# Substitutions in a nanobody designed against a HEAT repeat protein

The target was a HEAT repeat domain-containing protein from Maricaulis, possibly a single domain of it, and the site was a largely helical surface. All structures and effects on binding described here came from computation rather than experiment.

Target sequence: MTTKLEPLDIVSLAMECESLDDLTPVLEQAAASQDPWVINAGILAIGHAARRFKSFPLAMKQSLWSRVHDFPDHASNLRGTCLTAQDDIDHFKAKGI

Starting nanobody, numbered sequentially rather than by an antibody scheme: EVQLVESGGGLVQAGESLRLSCAASGSISDGDVMGWYRQPPGKQREGVAAIDGRGNLLYAESVKGRFAISKANAKNTVYLQMNSLRPEDTAVYYCKVWSEGPSYWGQGTQVTVSS

In silico complex, binder last:
């Protein structure tokens, strides 16, 4: 966990992890980032967790969504990514835990 | 099961461009992610770029602004446009598909950038 957090590694973990417990620490790190592309990958990871587990870490979702207003609208398409992830949550009827 | 075929690697001079392609056989769903990793000589494989079925993009910091990933909608094919190549971009480039089950890897294509 001392290595630099990369967007592809966040999404890769979301797709490959065995449980939400594995994902939660990486999402916490993503939510604290100053790189909007890292935050974007965290938001996508919430959507993939919803697809895979029918659940997602609620506190991490709230933290990640709260970061959208920290960046210009065009910087990384964070708002569009939130819509994509929310669509996954809704479609798969995922529960925040 | 998905099989992946990379193409487009080669030897180029620093500052030049290459375009890699990866064609996927089999079923790819909207939830799947397609992308590229690379393994530089003597180093661990590292992520480069990815695109999902809804067009969301991911890039490693080291390639932002120089590389562009895209996907052909009907062809299950992902492309990596590599501009302003540097010697440190020298690596074997692997296509990867993240499915909601197993992930799939291509066999790799060599990219060599000389000074």

On the target, a hydrophobic patch comprising P7, L8, V11, M15 and L44 lay among charged residues, including E16, R51, D87 and D88. The starting nanobody, which was the first working design, approached it mainly through CDR2 and CDR3.

## 1. G31I/E100Y

G31I/E100Y was predicted to diminish binding greatly. In CDR1, G31 had grazed target M15, H48 and R51, whereas isoleucine made no lasting contact. In CDR3, tyrosine rested against target R51 but gave up the glutamate's salt bridge to it. New contacts elsewhere, including a bridge from binder D32 to R51, did not compensate, and the pair was discarded.

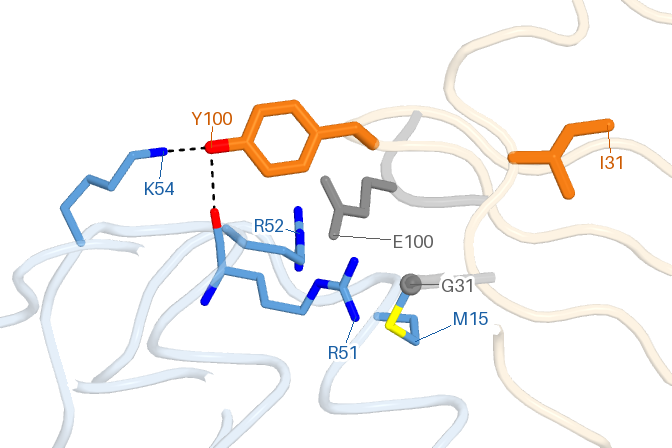
G31I/E100Y near target M15, R51 and R52, with old side chains in gray, new ones in orange and target residues in blue. In every panel, a dashed line is a polar contact in that particular model; the text goes by what most predictions agree on, which may be fewer bonds.

## 2. V33T/R54T

V33T/R54T gave a far poorer predicted binder and was rejected. The complex could not be modelled reliably. V33 in CDR1 had brushed target V11 and H48, while R54 in CDR2 had met T84 and formed salt bridges with D87 and D88. Threonine cannot pair charges, which may have mattered, although the substitutions were not separated.

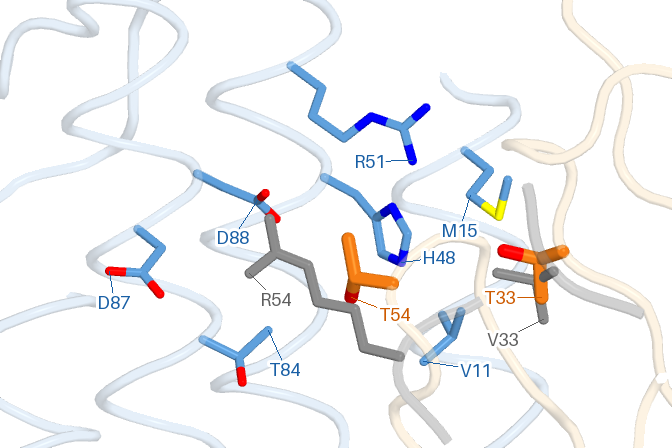
V33T/R54T with target V11, H48, D87 and D88.

## 3. G31I

G31I alone was predicted to be strongly deleterious and was not kept. Isoleucine again lost the glycine's marginal contacts, while binder D32 paired with target R51 and Y37 reached target L8. A branched residue may have restricted a loop shape that glycine allowed. This substitution could therefore have accounted for the loss in round 1.

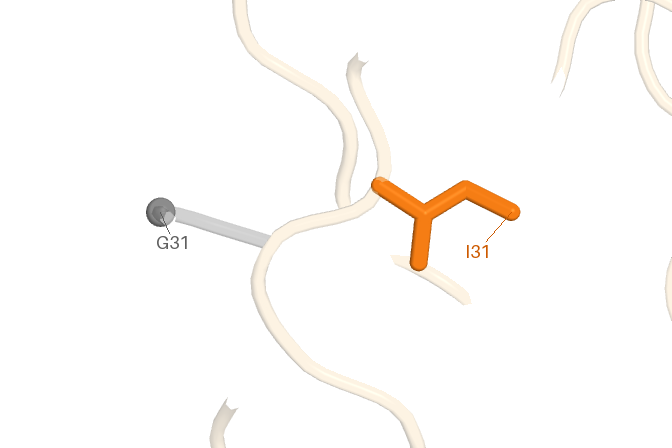
G31I, with the old binder laid onto the new pose and no target residue near enough to be drawn.

## 4. G31Y/R54Y

With G31Y/R54Y the nanobody was much less likely to bind, by the model, and the working design stood. No dependable placement emerged. The pair put a large ring where CDR1 had no side chain and removed the charge facing target D87 and D88; either could have been responsible.

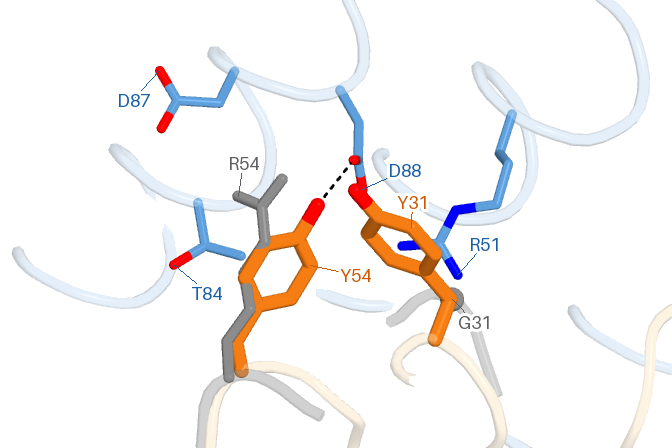
G31Y/R54Y with target R51, T84, D87 and D88.

## 5. A50R

A50R was predicted to diminish binding severely and was dropped. The methyl group of A50, in CDR2, had sat against target L8, and with arginine the binder's position became uncertain. A long, charged side chain was probably hard to accommodate against this hydrophobic surface.

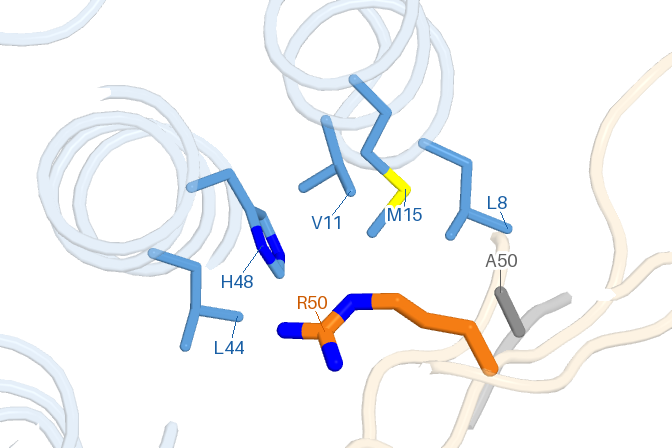
A50R with target L8, V11, M15 and L44.

## 6. N56Y

N56Y made a poorer predicted binder and was set aside. In CDR2, the asparagine had leaned on target L44. Tyrosine instead lay along target G80, T81 and T84, hydrogen bonding to T84 and the G80 backbone, while binder L58 lost touch with target P7. The new polar contacts seemed not to repay the loss of hydrophobic ones.

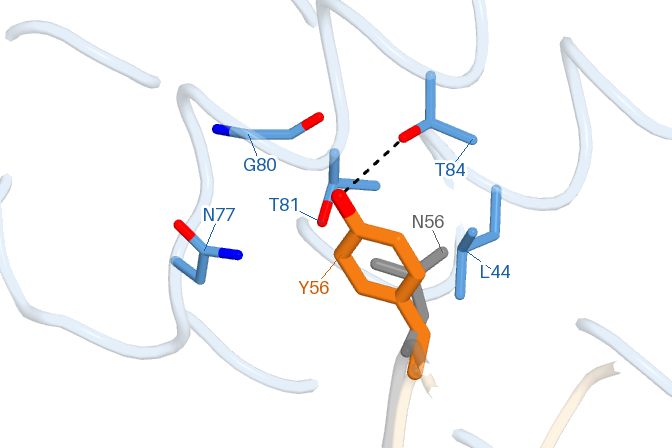
N56Y with target L44, G80, T81 and T84.

## 7. W98I/E100Y

W98I/E100Y was predicted to boost binding and became the working design. In CDR3, W98 had covered target S12, M15 and E16 and hydrogen bonded to S12; the smaller isoleucine touched M15. Y100 traded the salt bridge with target R51 for packing against M15, H48, R51 and R52, plus a hydrogen bond to H48. Framework Y37 reached target L8, while binder R54 lost its bridge to D87.

The tyrosine was more extensively engaged than in round 1. Shrinking residue 98 may have let it settle, but neither substitution was tested alone.

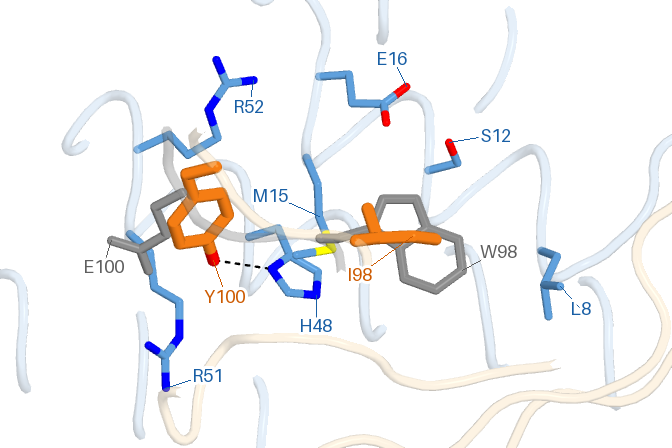
W98I/E100Y with target S12, M15, E16, H48, R51 and R52.

## 8. L57F/L58R

The CDR2 pair L57F/L58R was predicted to be highly deleterious and was not retained. L57 had contacted target W37 and formed a backbone hydrogen bond to N40, and L58 had nestled among P7, L8, V11 and A41. The variant yielded no trustworthy complex. Placing a charge in that nonpolar patch was a plausible cause, though the phenylalanine may have contributed.

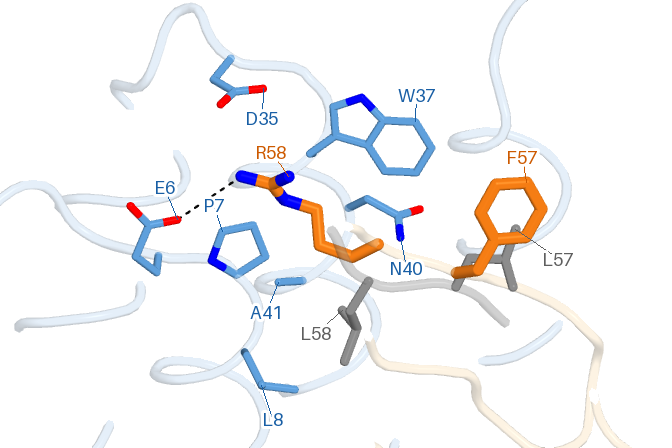
L57F/L58R with target P7, L8, W37, N40 and A41.

## 9. L58F

L58F made the nanobody more likely to bind, by the model, and was carried forward. Phenylalanine preserved the leucine's contacts with target P7, L8 and V11 and exchanged A41 for L44. A broader, still nonpolar side chain apparently filled the patch better.

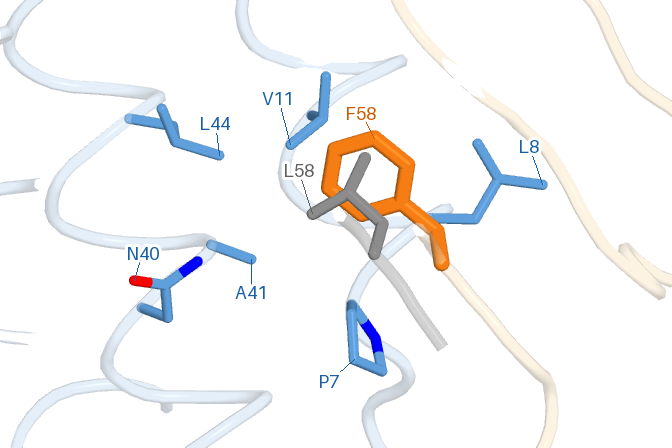
L58F with target P7, L8, V11, A41 and L44.

## 10. K96I

Predicted binding fell sharply with K96I, so the lysine stayed. This CDR3 residue had formed a salt bridge with target E16, and isoleucine, shorter and uncharged, found no stable partner. A new hydrogen bond from binder Y37 to target D9 was evidently no replacement for the charge pair.

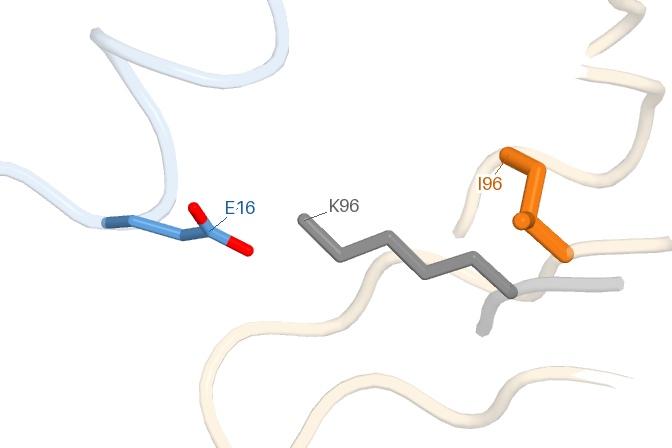
K96I with target E16.

## 11. A50M/Y100L

A50M/Y100L was a much poorer predicted binder and was discarded. Its orientation on the target was unresolved. Methionine added bulk where alanine had met target L8, and leucine lacked the ring and hydroxyl with which Y100 had engaged the surface around target H48. Their separate costs were unknown.

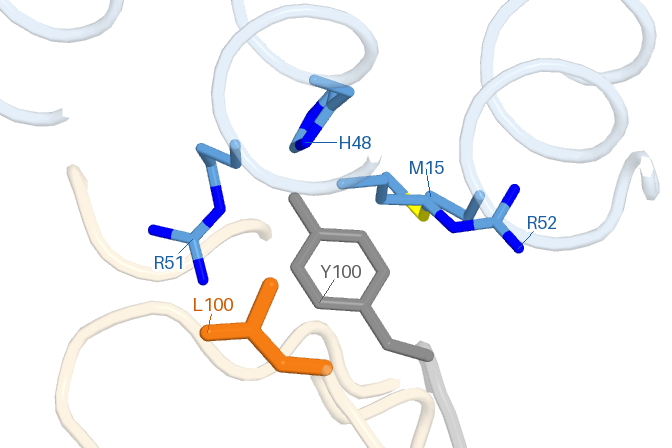
Y100L with target M15, H48, R51 and R52.

## 12. R54S/I98S

R54S/I98S was predicted to diminish binding heavily, leaving the working design unchanged. No convincing complex formed in the model. R54 had been paired with target D88, and I98 by now lay against target S12, M15 and E16. Serine offered neither the charge of the former nor the nonpolar bulk of the latter, so both losses may have counted.

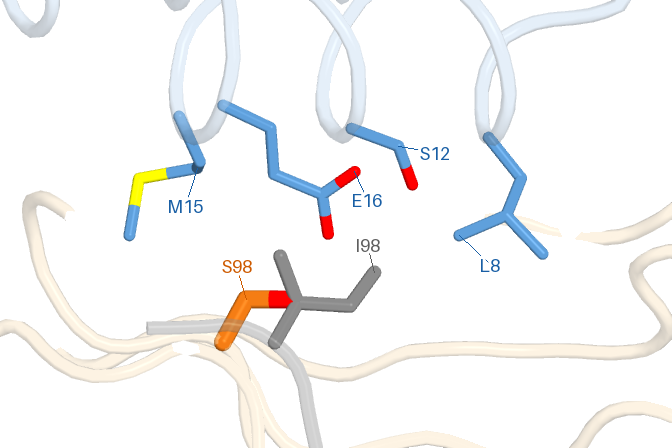
I98S with target L8, S12, M15 and E16.

## 13. D32I/F58Y

The model rated D32I/F58Y far less likely to bind, and it was rejected. Residue 32, in CDR1, only skimmed target M15 before and after. Y58 kept target P7, V11 and L44 but lost L8, perhaps because its hydroxyl suited the patch poorly. Binder R54 also moved away from the like-charged target R51. These modest shifts did not fully explain so large a decline.

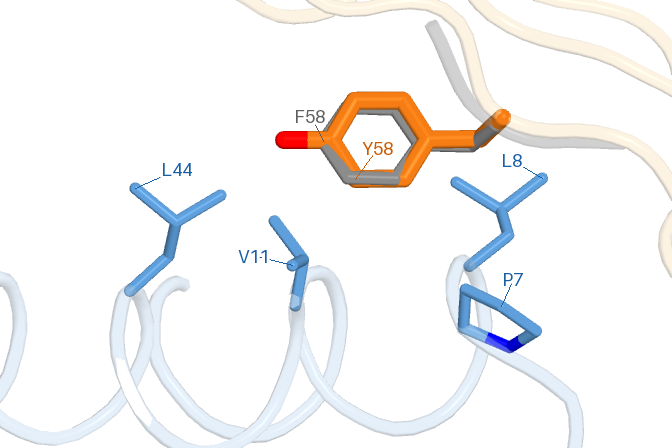
F58Y with target P7, L8, V11 and L44.

## 14. G31I/L57I

G31I/L57I was predicted to be beneficial and entered the working design. Like the glycine, I31 only grazed target M15, H48 and R51, and at this stage neither leucine nor isoleucine at 57 held a steady contact. The contacts thus left the gain unexplained. Since G31I had been unfavorable in round 3, its effect may have depended on L57I or on the substitutions adopted in between.

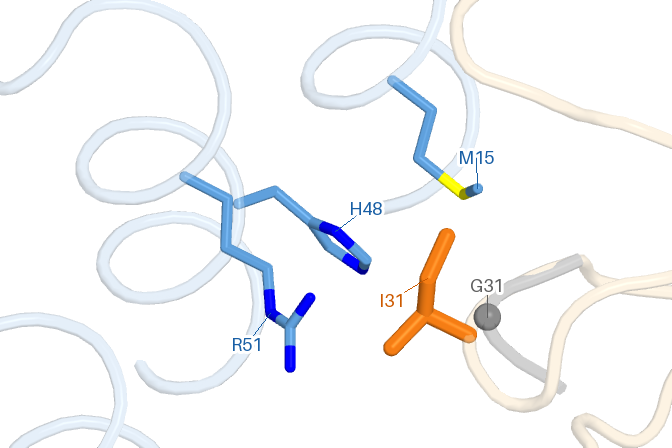
G31I with target M15, H48 and R51.

## 15. Y100H

Y100H was predicted to be strongly deleterious, and tyrosine was retained. With histidine, the binder could no longer be placed with confidence. The smaller, more polar ring probably could not both span target M15, H48, R51 and R52 and reproduce the hydrogen bond to H48.

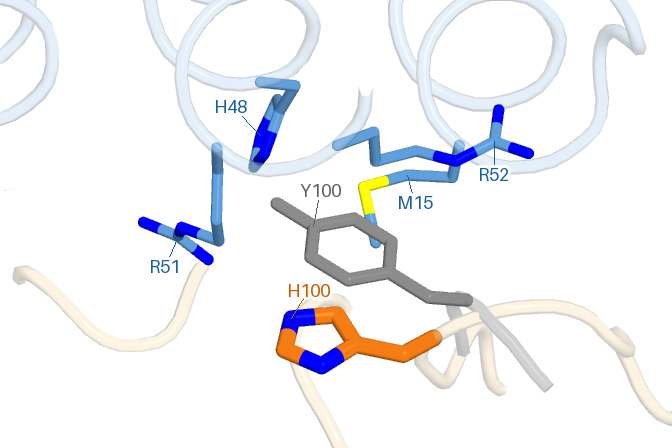
Y100H with target M15, H48, R51 and R52.

## 16. V33M/Y100T

V33M/Y100T produced a far poorer predicted binder and was not adopted. Methionine extended the valine's contact with target M15 to L8 and V11, but binder Y37 lost L8. T100 retained target M15 and R52 while losing R51, H48 and the hydrogen bond. That loss agreed with round 15, although V33M may have shared in the decline.

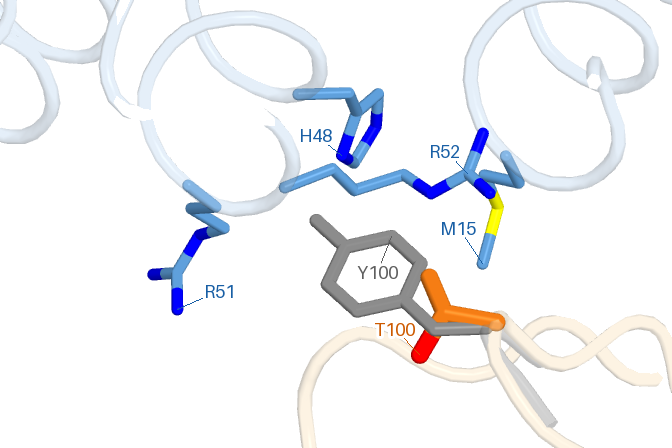
Y100T with target M15, H48, R51 and R52.

## What the predictions favored

The best design, from round 14, carried G31I/L57I/L58F/W98I/E100Y. It was a far better predicted binder than the starting nanobody, and its interface was modelled with confidence.

Final sequence: EVQLVESGGGLVQAGESLRLSCAASGSISDIDVMGWYRQPPGKQREGVAAIDGRGNIFYAESVKGRFAISKANAKNTVYLQMNSLRPEDTAVYYCKVISYGPSYWGQGTQVTVSS

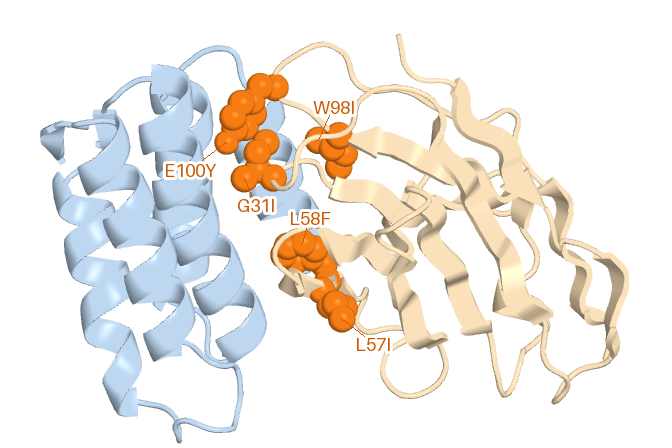
The whole final complex, with the target in pale blue, the binder in pale orange and side chains differing from the start as orange spheres.

The predictions favored nonpolar cover for the target's hydrophobic patch: binder F58 against P7, L8, V11 and L44, a small A50 alongside Y37 at L8, and V33 and I98 at M15. Binder N56 beside target L44 was preferred to tyrosine. At position 100, they favored a large aromatic residue able to lie along target R51 and R52 and hydrogen bond to H48.

The target's acidic residues were met by positive side chains. Binder K96 paired with E16, supported by a hydrogen bond from S103, and R54 paired with D88, although R54 was never replaced on its own.

The model disfavored arginine at 50, loss of the lysine at 96 and histidine at 100. With less certainty, because the substitutions came in pairs, it also argued against charge or a hydroxyl at 58, serine at 98, loss of the arginine at 54, and leucine or threonine at 100. Isoleucine at 31 was favored only in the later combination, so the predictions did not support it as an improvement on its own.